# Side-chain changes in a minibinder against a SnoaL-like domain-containing protein

The starting design is a 66-residue helical minibinder that lays its third and fourth helices against a SnoaL-like domain-containing protein and extends its C-terminal loop onto the target's strands.

Target sequence: MTATQAPTGLYAEVQHFYARQMQLMDRRDFEAFAATFTEDGEFSHTPGQLARTRTGIVTELREFHKRFDQDPVVRRHWFNMIVVEPQQDGSLRTTFYAHVVNTRPGTGTQLGPSCTVTDVLVRVDGALLNASRQVRQDRLLLEP

Starting design: MLEKIREMAKELGSEFDDIVDNIDSMTYDELHSKYFSGKPEAYRLLYEVEKYLEKKNGGGYESAYI

The predicted pose of the binder on its target:
């Protein structure tokens, strides 16, 4: 195995980045989540939809989460099967599987969306930030 | 479900008035593009649309805020 990889490296660093980022989402700390993106970051959660800038991302997430105001759901975002590809310009392209698990009183634990994701990560002052995220639900892969 | 969607659409504004007329003839992606792209203020209506489509067509319509 690599190796190493400097692994140590890059893959471990990317895993930790996503673990922290998505635990922020699951805690609904949307300002801290948006701060893991670059200031002009782009978040495409649905084809044709784009939230741009940290402020835009926060607005999208706050409005989306209003649906849960009277809904005691525990949501967990799971990112798995991550491939990291360094690019010639110094950025990282990552591709991975993502799914949401929803747990509610009464109905228990249920699978929510299942998706593929393509991210671009960049370094700003030594720290990884998300420059862009493009999410594609698996439902769309079944269409021509 | 459609009555709730109609009432919420009325409260949101005239650009949503015909959503009930289109909900069975458009795909989810068409509905999202027409009514919800760039309109986070309408996301509570989007949730009702997603629930309607899931009941009608089966799962896979929940927005993936990943």
């Amino acid at each position: 195995m690599t190796a190493t990889q400097a692994p140590t490296g890059l893959y471990a660093e990317v895993q930790h980045f996503y673990a922290r980022q998505m635990q922020l989402m699951d805690r609904r700390d949307f300002e801290a989540f948006a701060a893991t993106f670059t200031e002009d970051g782009e978040f495409s959660h649905t084809p044709g939809q784009l939230a741009r800038t940290r402020t835009g991302i926060v607005t999208e997430l706050r409005e989306f989460h209003k649906r849960f105001d009277q809904d005691p759901v525990v949501r967990r975002h799971w990112f798995n099967m991550i491939v990291v590809e360094p690019q010639q310009d110094g950025s990282l392209r990552t591709t991975f599987y993502a799914h949401v698990v929803n747990t509610r009183p009464g109905t228990g634990t249920q699978l929510g969306p299942s998706c593929t994701v393509t991210d671009v990560l960049v370094r700003v002052d030594g720290a990884l930030l998300n420059a862009s995220r493009q999410v594609r639900q698996d439902r769309l892969l079944l269409e021509p | 479900m459609l009555e709730k969607i109609r009432e919420m659409a009325k409260e949101l504004g005239s650009e949503f008035d015909d959503i009930v007329d289109n909900i069975d003839s458009m795909t989810y992606d068409e509905l999202h593009s027409k009514y919800f792209s760039g309109k986070p203020e309408a996301y509570r209506l989007l949730y009702e649309v997603e629930k309607y489509l899931e009941k009608k067509n089966g799962g896979g319509y929940e927005s993936a805020y990943i």

Nothing here is measured in a laboratory: the structures are predicted, and each effect is judged by computation.

Target residues are labelled as such; all others belong to the binder. The third helix sits near target Gln49, Arg139 and Glu143, while the fourth follows the target helix bearing Glu60, Phe64 and Arg67. In the terminal loop, Glu62 pairs with target Arg75, and Tyr65 and Ile66 lie among largely aromatic and aliphatic side chains. Each variant is compared with the parent sequence, the best design up to that point.

## 1. Asp29Ser

Asp29, in the third helix, forms a salt bridge with target Arg139 but lies near the like charge of target Glu143. When Asp29Ser is introduced, predicted binding improves, and the change is carried forward. Serine hydrogen-bonds to target Glu143 through both backbone and side chain. Replacing repulsion with these bonds probably outweighs the lost salt bridge.

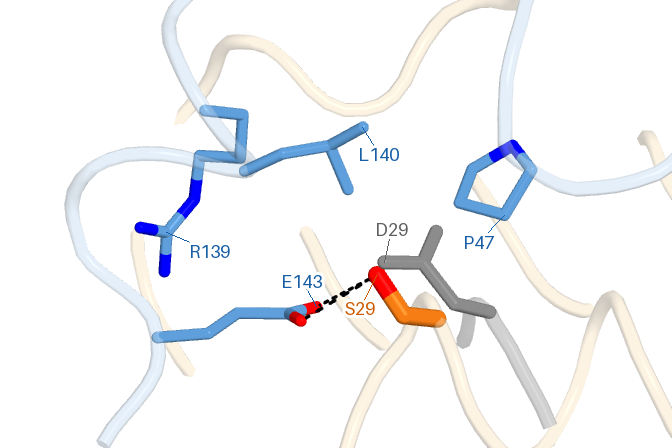
Asp29Ser, with the old side chain gray, the new one orange, and target Pro47, Arg139, Leu140 and Glu143 blue. Here and below, any dashes link polar atoms that lie close in one sampled model; the text goes by what most predictions agree on, which may be fewer bonds.

## 2. Tyr65Ile

Tyr65 rests against target Phe43, His45, Leu61 and Phe64 and hydrogen-bonds to target His45 and Gln49. Against the parent sequence, Tyr65Ile is predicted to bind far more weakly and is discarded. The variant cannot be placed reliably. Isoleucine presumably lacks the reach and hydrogen-bonding ability this site favors.

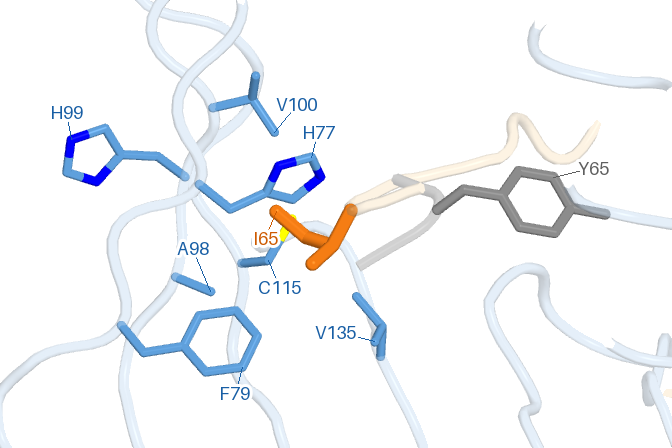
Tyr65Ile, shown with target His77, Phe79, Val100 and Val135.

## 3. Asn57His

Asn57, in the fourth helix, only grazes target Arg139. Asn57His is expected to leave binding as is, so asparagine stays. Histidine makes a backbone hydrogen bond to that arginine, a contact that needs no particular side chain and apparently adds little.

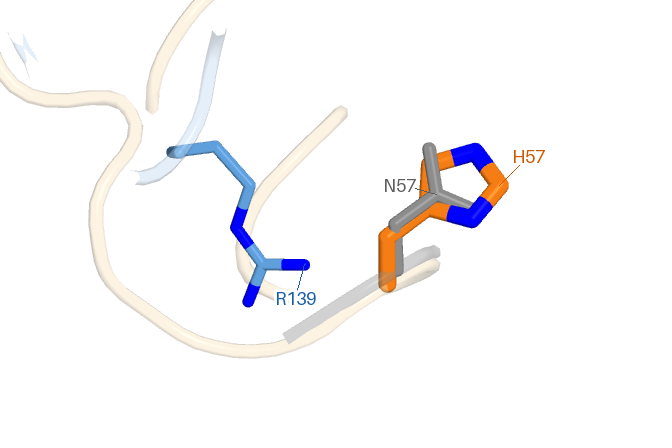
Asn57His beside target Arg139.

## 4. Ala64Leu

Ala64, in the terminal loop, touches target Pro113. Given Ala64Leu, the model expects diminished binding, and alanine is retained. Leucine additionally reaches target Val100 and Cys115 and makes a backbone hydrogen bond to target His45. These gains do not explain the decline, though the extra bulk may strain the loop.

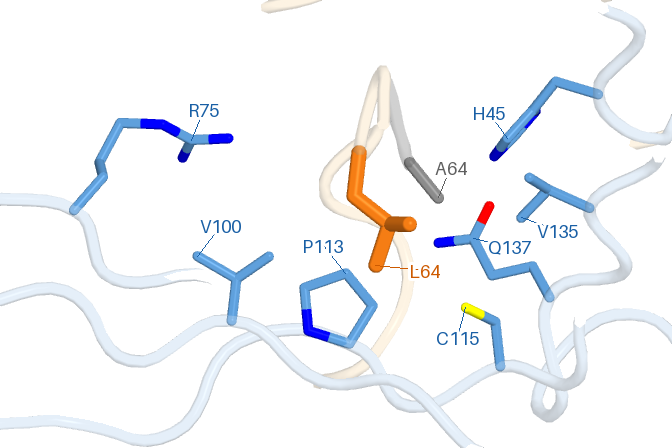
Ala64Leu among target His45, Val100, Pro113 and Cys115.

## 5. Glu62Tyr

Besides its salt bridge to target Arg75, Glu62 hydrogen-bonds to target Asn102, touches target Pro113 and makes a backbone bond to target Gln137. With Glu62Tyr in the parent sequence, modelled binding declines sharply, and the change is dropped. No dependable bound arrangement emerges, probably because a bulky, neutral ring cannot replace the carboxylate in this polar network.

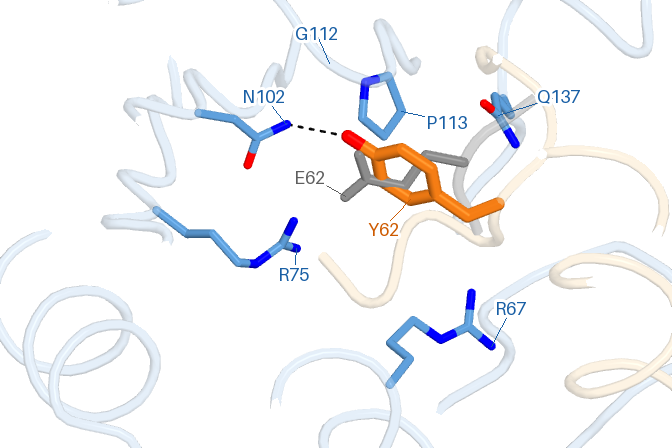
Glu62Tyr with target Arg75, Asn102, Pro113 and Gln137.

## 6. Thr27Ser

Thr27, just before the third helix, contacts target Glu143 and Pro144. Thr27Ser and the parent sequence are computed to be about equivalent, so threonine remains. Serine touches only target Glu143, suggesting that the methyl group and the proline contact matter little.

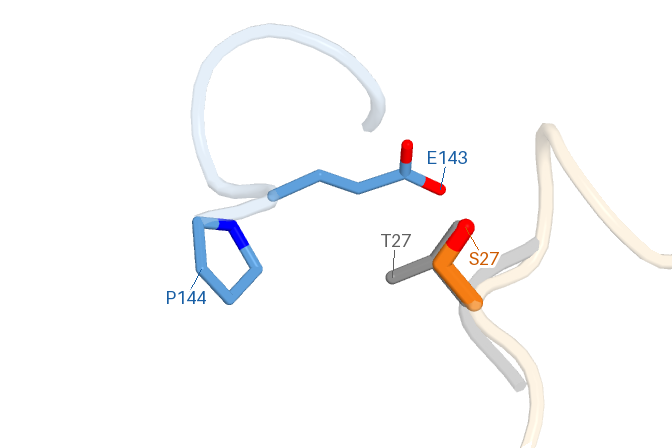
Thr27Ser next to target Glu143 and Pro144.

## 7. Glu62Tyr + Tyr65Arg

This variant replaces both the partner of target Arg75 and the ring lying against target Phe43, His45 and Phe64. Glu62Tyr + Tyr65Arg is expected to weaken binding greatly and is not kept. The binder's position becomes uncertain. Glu62Tyr alone already causes a large loss, so the arginine's effect cannot be separated.

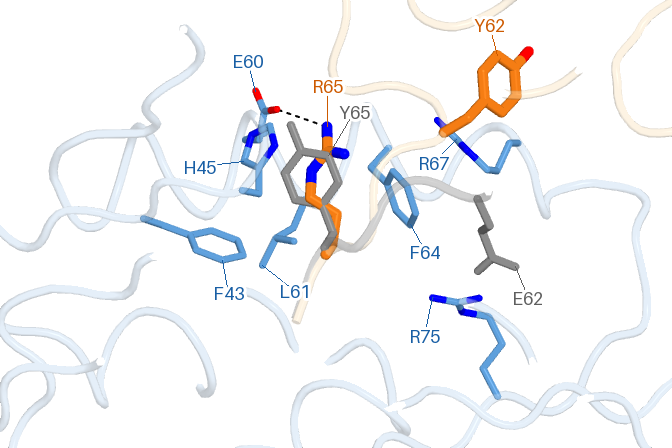
Glu62Tyr + Tyr65Arg with target Phe43, His45, Phe64 and Arg75.

## 8. Tyr43Asn

Tyr43, in the fourth helix, lies across target Glu60, Glu63 and Phe64 and hydrogen-bonds to target Gln49 and Glu60. Given Tyr43Asn, the model expects severely diminished binding, and tyrosine stays. No trustworthy complex is obtained. Asparagine is likely too short to reach the same partners or cover the target helix.

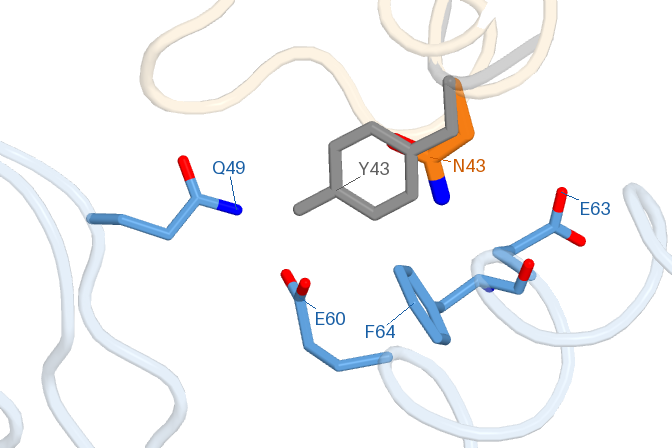
Tyr43Asn laid onto the parent's pose, with target Gln49, Glu60, Glu63 and Phe64.

## 9. Thr27Ser + Ser29Glu

Thr27 touches target Glu143 and Pro144, while Ser29 hydrogen-bonds to that glutamate. When Thr27Ser + Ser29Glu is introduced, predicted binding declines, and the pair is set aside. Ser27 has no stable contact. Glu29 pairs with target Arg139 and touches target Leu140, but returns a negative charge to the vicinity of target Glu143. Since Thr27Ser alone is neutral, this repulsion is the likelier cause, as with the original aspartate.

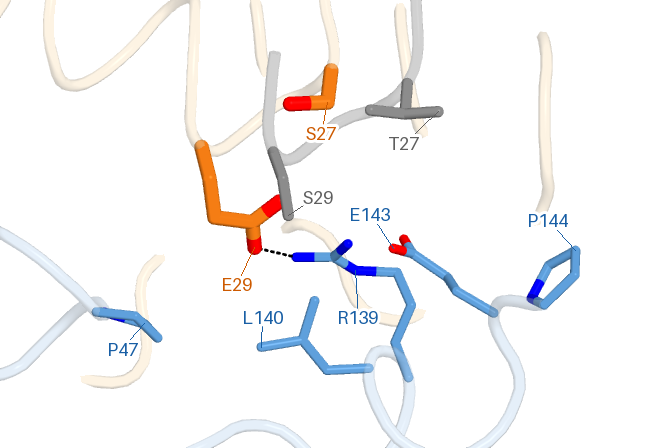
Thr27Ser + Ser29Glu near target Arg139, Leu140, Glu143 and Pro144.

## 10. Ser33Ile

Ser33, in the third helix, makes no persistent contact with the target. Relative to the parent sequence, Ser33Ile is predicted to bind more strongly and is adopted. Isoleucine reaches target Pro47, whose nonpolar ring plausibly suits a hydrocarbon neighbor better than a short hydroxyl side chain.

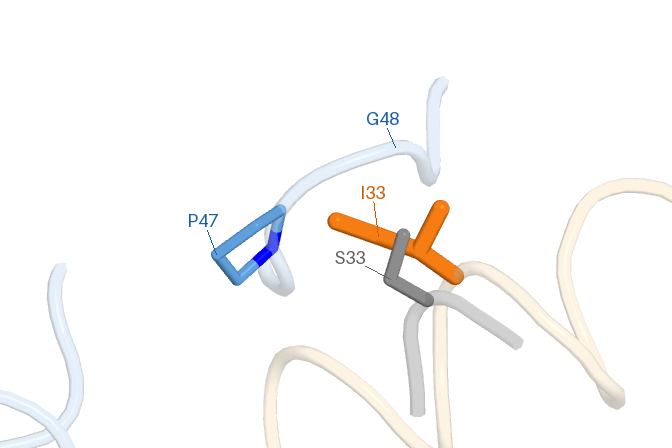
Ser33Ile beside target Pro47 and Gly48.

## 11. Arg44Leu + Gly60Ser

Arg44, in the fourth helix, has no stable partner in the current parent, and loop residue Gly60 makes a backbone hydrogen bond to target Gln137. Arg44Leu + Gly60Ser is expected to improve binding, and both changes are carried forward. Leu44 lies along target Lys66 and Arg67, while Ser60 touches target Gly112 and bonds through its backbone to target Arg139. Removing a positive charge beside basic residues may help, but neither change can be credited alone.

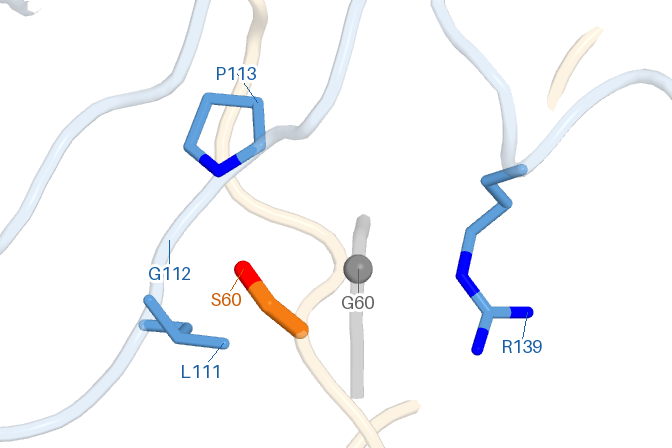
Gly60Ser with target Leu111, Gly112, Pro113 and Arg139.

## 12. Glu41Lys

Glu41, in the loop before the fourth helix, has only marginal contact with target Glu63. Given Glu41Lys, the model expects essentially unaltered binding, and glutamate remains. Lysine is equally peripheral, which may be why reversing the charge achieves little.

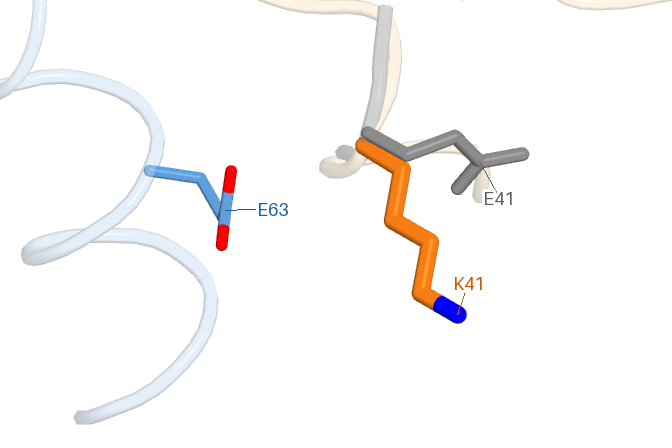
Glu41Lys near target Glu63.

## 13. Leu44Phe

Leu44 contacts target Lys66 and Arg67. When Leu44Phe enters the parent sequence, computed binding falls steeply, so leucine is kept. Phenylalanine touches only the lysine, and Tyr43 loses its packing against target Glu60. The larger, rigid ring may disturb how the two helices meet.

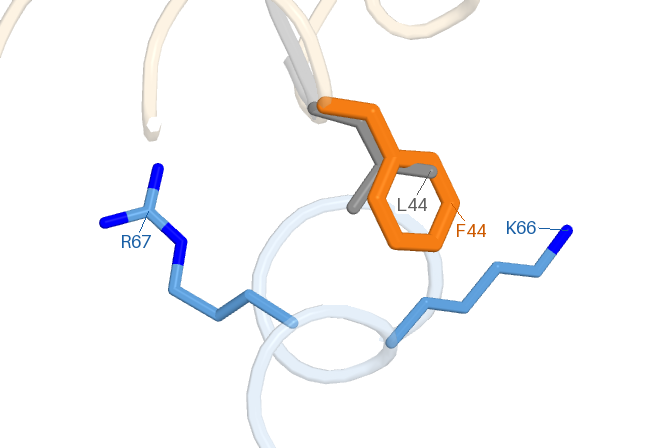
Leu44Phe against target Lys66 and Arg67.

## 14. Ser60Lys

Ser60 sits against target Gly112 and makes a backbone bond to target Arg139. Compared with the parent sequence, Ser60Lys is weaker in predicted binding and is dropped. Lysine keeps the backbone bond but loses the glycine contact. A long, positive side chain may fit poorly so near an arginine.

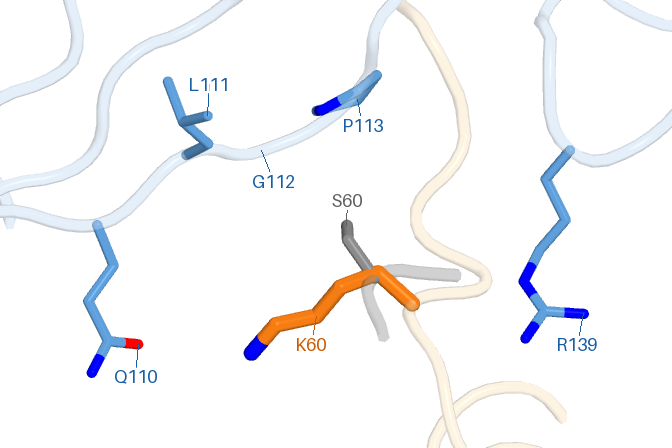
Ser60Lys with target Gln110, Gly112, Pro113 and Arg139.

## 15. Leu44Pro + Tyr65Trp

Leu44 rests on target Lys66 and Arg67, while Tyr65 contacts target His45, Glu60, Leu61 and Phe64 and makes a backbone bond to target His77. Leu44Pro + Tyr65Trp is expected to weaken binding, and neither change is kept. Proline loses the leucine's contacts and may distort the helix. Tryptophan occupies the tyrosine's site and spreads further, but lacks the hydrogen bonds to target Glu60 and His77. Either change could be responsible.

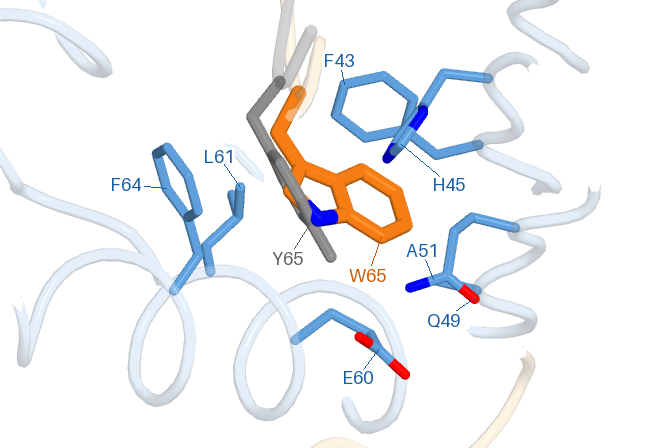
Tyr65Trp among target Phe43, His45, Glu60, Leu61 and Phe64.

## 16. Tyr28Asp + Ala64Val

Tyr28, in the third helix, makes a backbone bond to target Glu143, and Ala64 touches target Pro113 and Gln137. Given both changes, the model expects diminished binding, and the parent stands. Asp28 gains a salt bridge to target Arg139 but sits near the like charge of target Glu143. Val64 reaches target Cys115 and Val135, while Ile66 loses target Ala98 and Cys115. Repulsion, crowding or both could account for the loss.

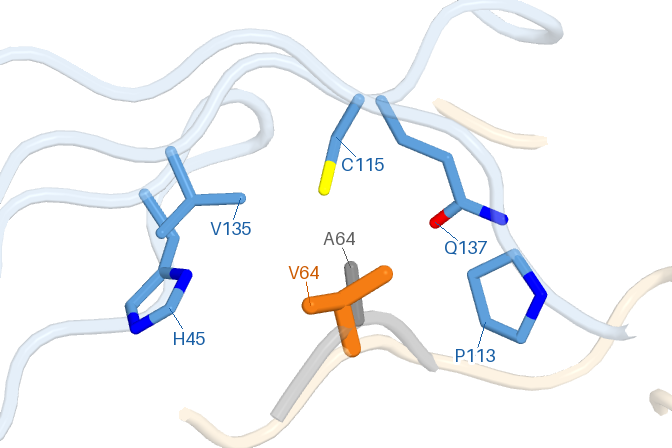
Ala64Val with target Pro113, Cys115, Val135 and Gln137.

## 17. Tyr28Phe

This change removes the hydroxyl from Tyr28, whose backbone bonds to target Glu143. When Tyr28Phe is introduced, predicted binding holds steady, and tyrosine stays. Phenylalanine preserves the backbone bond, so the hydroxyl appears dispensable.

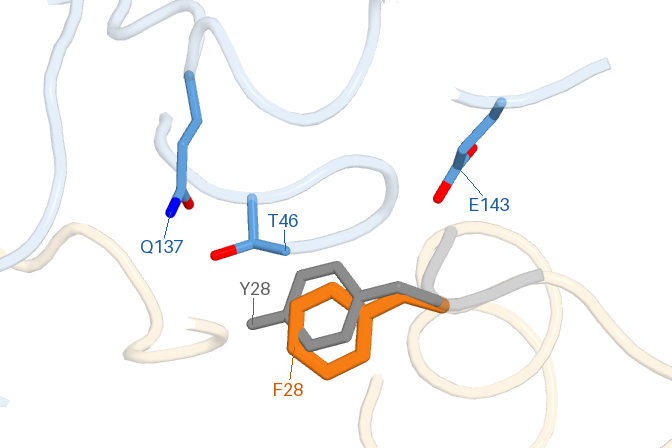
Tyr28Phe with target Thr46, Gln137 and Glu143.

## 18. Gly59Ile

Gly59, in the terminal loop, just brushes target Arg139. Set against the parent sequence, Gly59Ile is predicted to bind more strongly and is adopted. Isoleucine's contact is just as faint and does not explain the gain. Elsewhere, Tyr28 and His32 meet target Pro47 and the Ala64 backbone bonds to target His45, while some other contacts disappear. Replacing a flexible glycine may restrict the loop favorably.

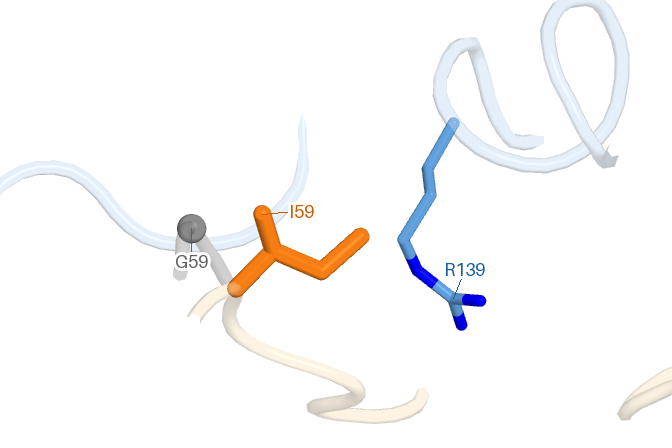
Gly59Ile near target Arg139.

## The final design and what the target favors

The best design combines Asp29Ser + Ser33Ile + Arg44Leu + Gly59Ile + Gly60Ser. Its predicted binding is far better than that of the start, and its interface is modelled with confidence.

Final sequence: MLEKIREMAKELGSEFDDIVDNIDSMTYSELHIKYFSGKPEAYLLLYEVEKYLEKKNGISYESAYI

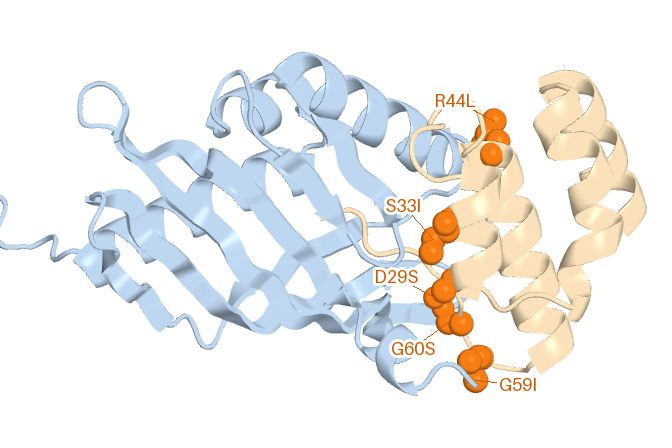
The final complex, with the target pale blue, the binder pale orange and side chains that differ from the start as orange spheres.

The predictions favor an interface carried by Tyr43 against the target helix, Glu62 paired with target Arg75, and Tyr65 beside target His45 and Phe64. The single replacement tried at each is very costly. Ile66 on the target's strands and Glu50 opposite target Arg67 also make contacts, although neither is varied.

Around these anchors, the predictions favor a small, neutral hydrogen-bonding residue at binder position 29, a hydrophobic one at 33 facing target Pro47, and leucine at 44. In the terminal loop they favor isoleucine over glycine at 59, serine over lysine at 60, and a small alanine at 64. Binder positions 27, 28, 41 and 57 tolerate the single changes tried.

They argue against an acid at binder position 29, even when it offers a salt bridge, and against phenylalanine at 44 or added bulk at 64. Aspartate at 28, proline at 44 and tryptophan or arginine at 65 are also suspect, but each is seen only alongside another change.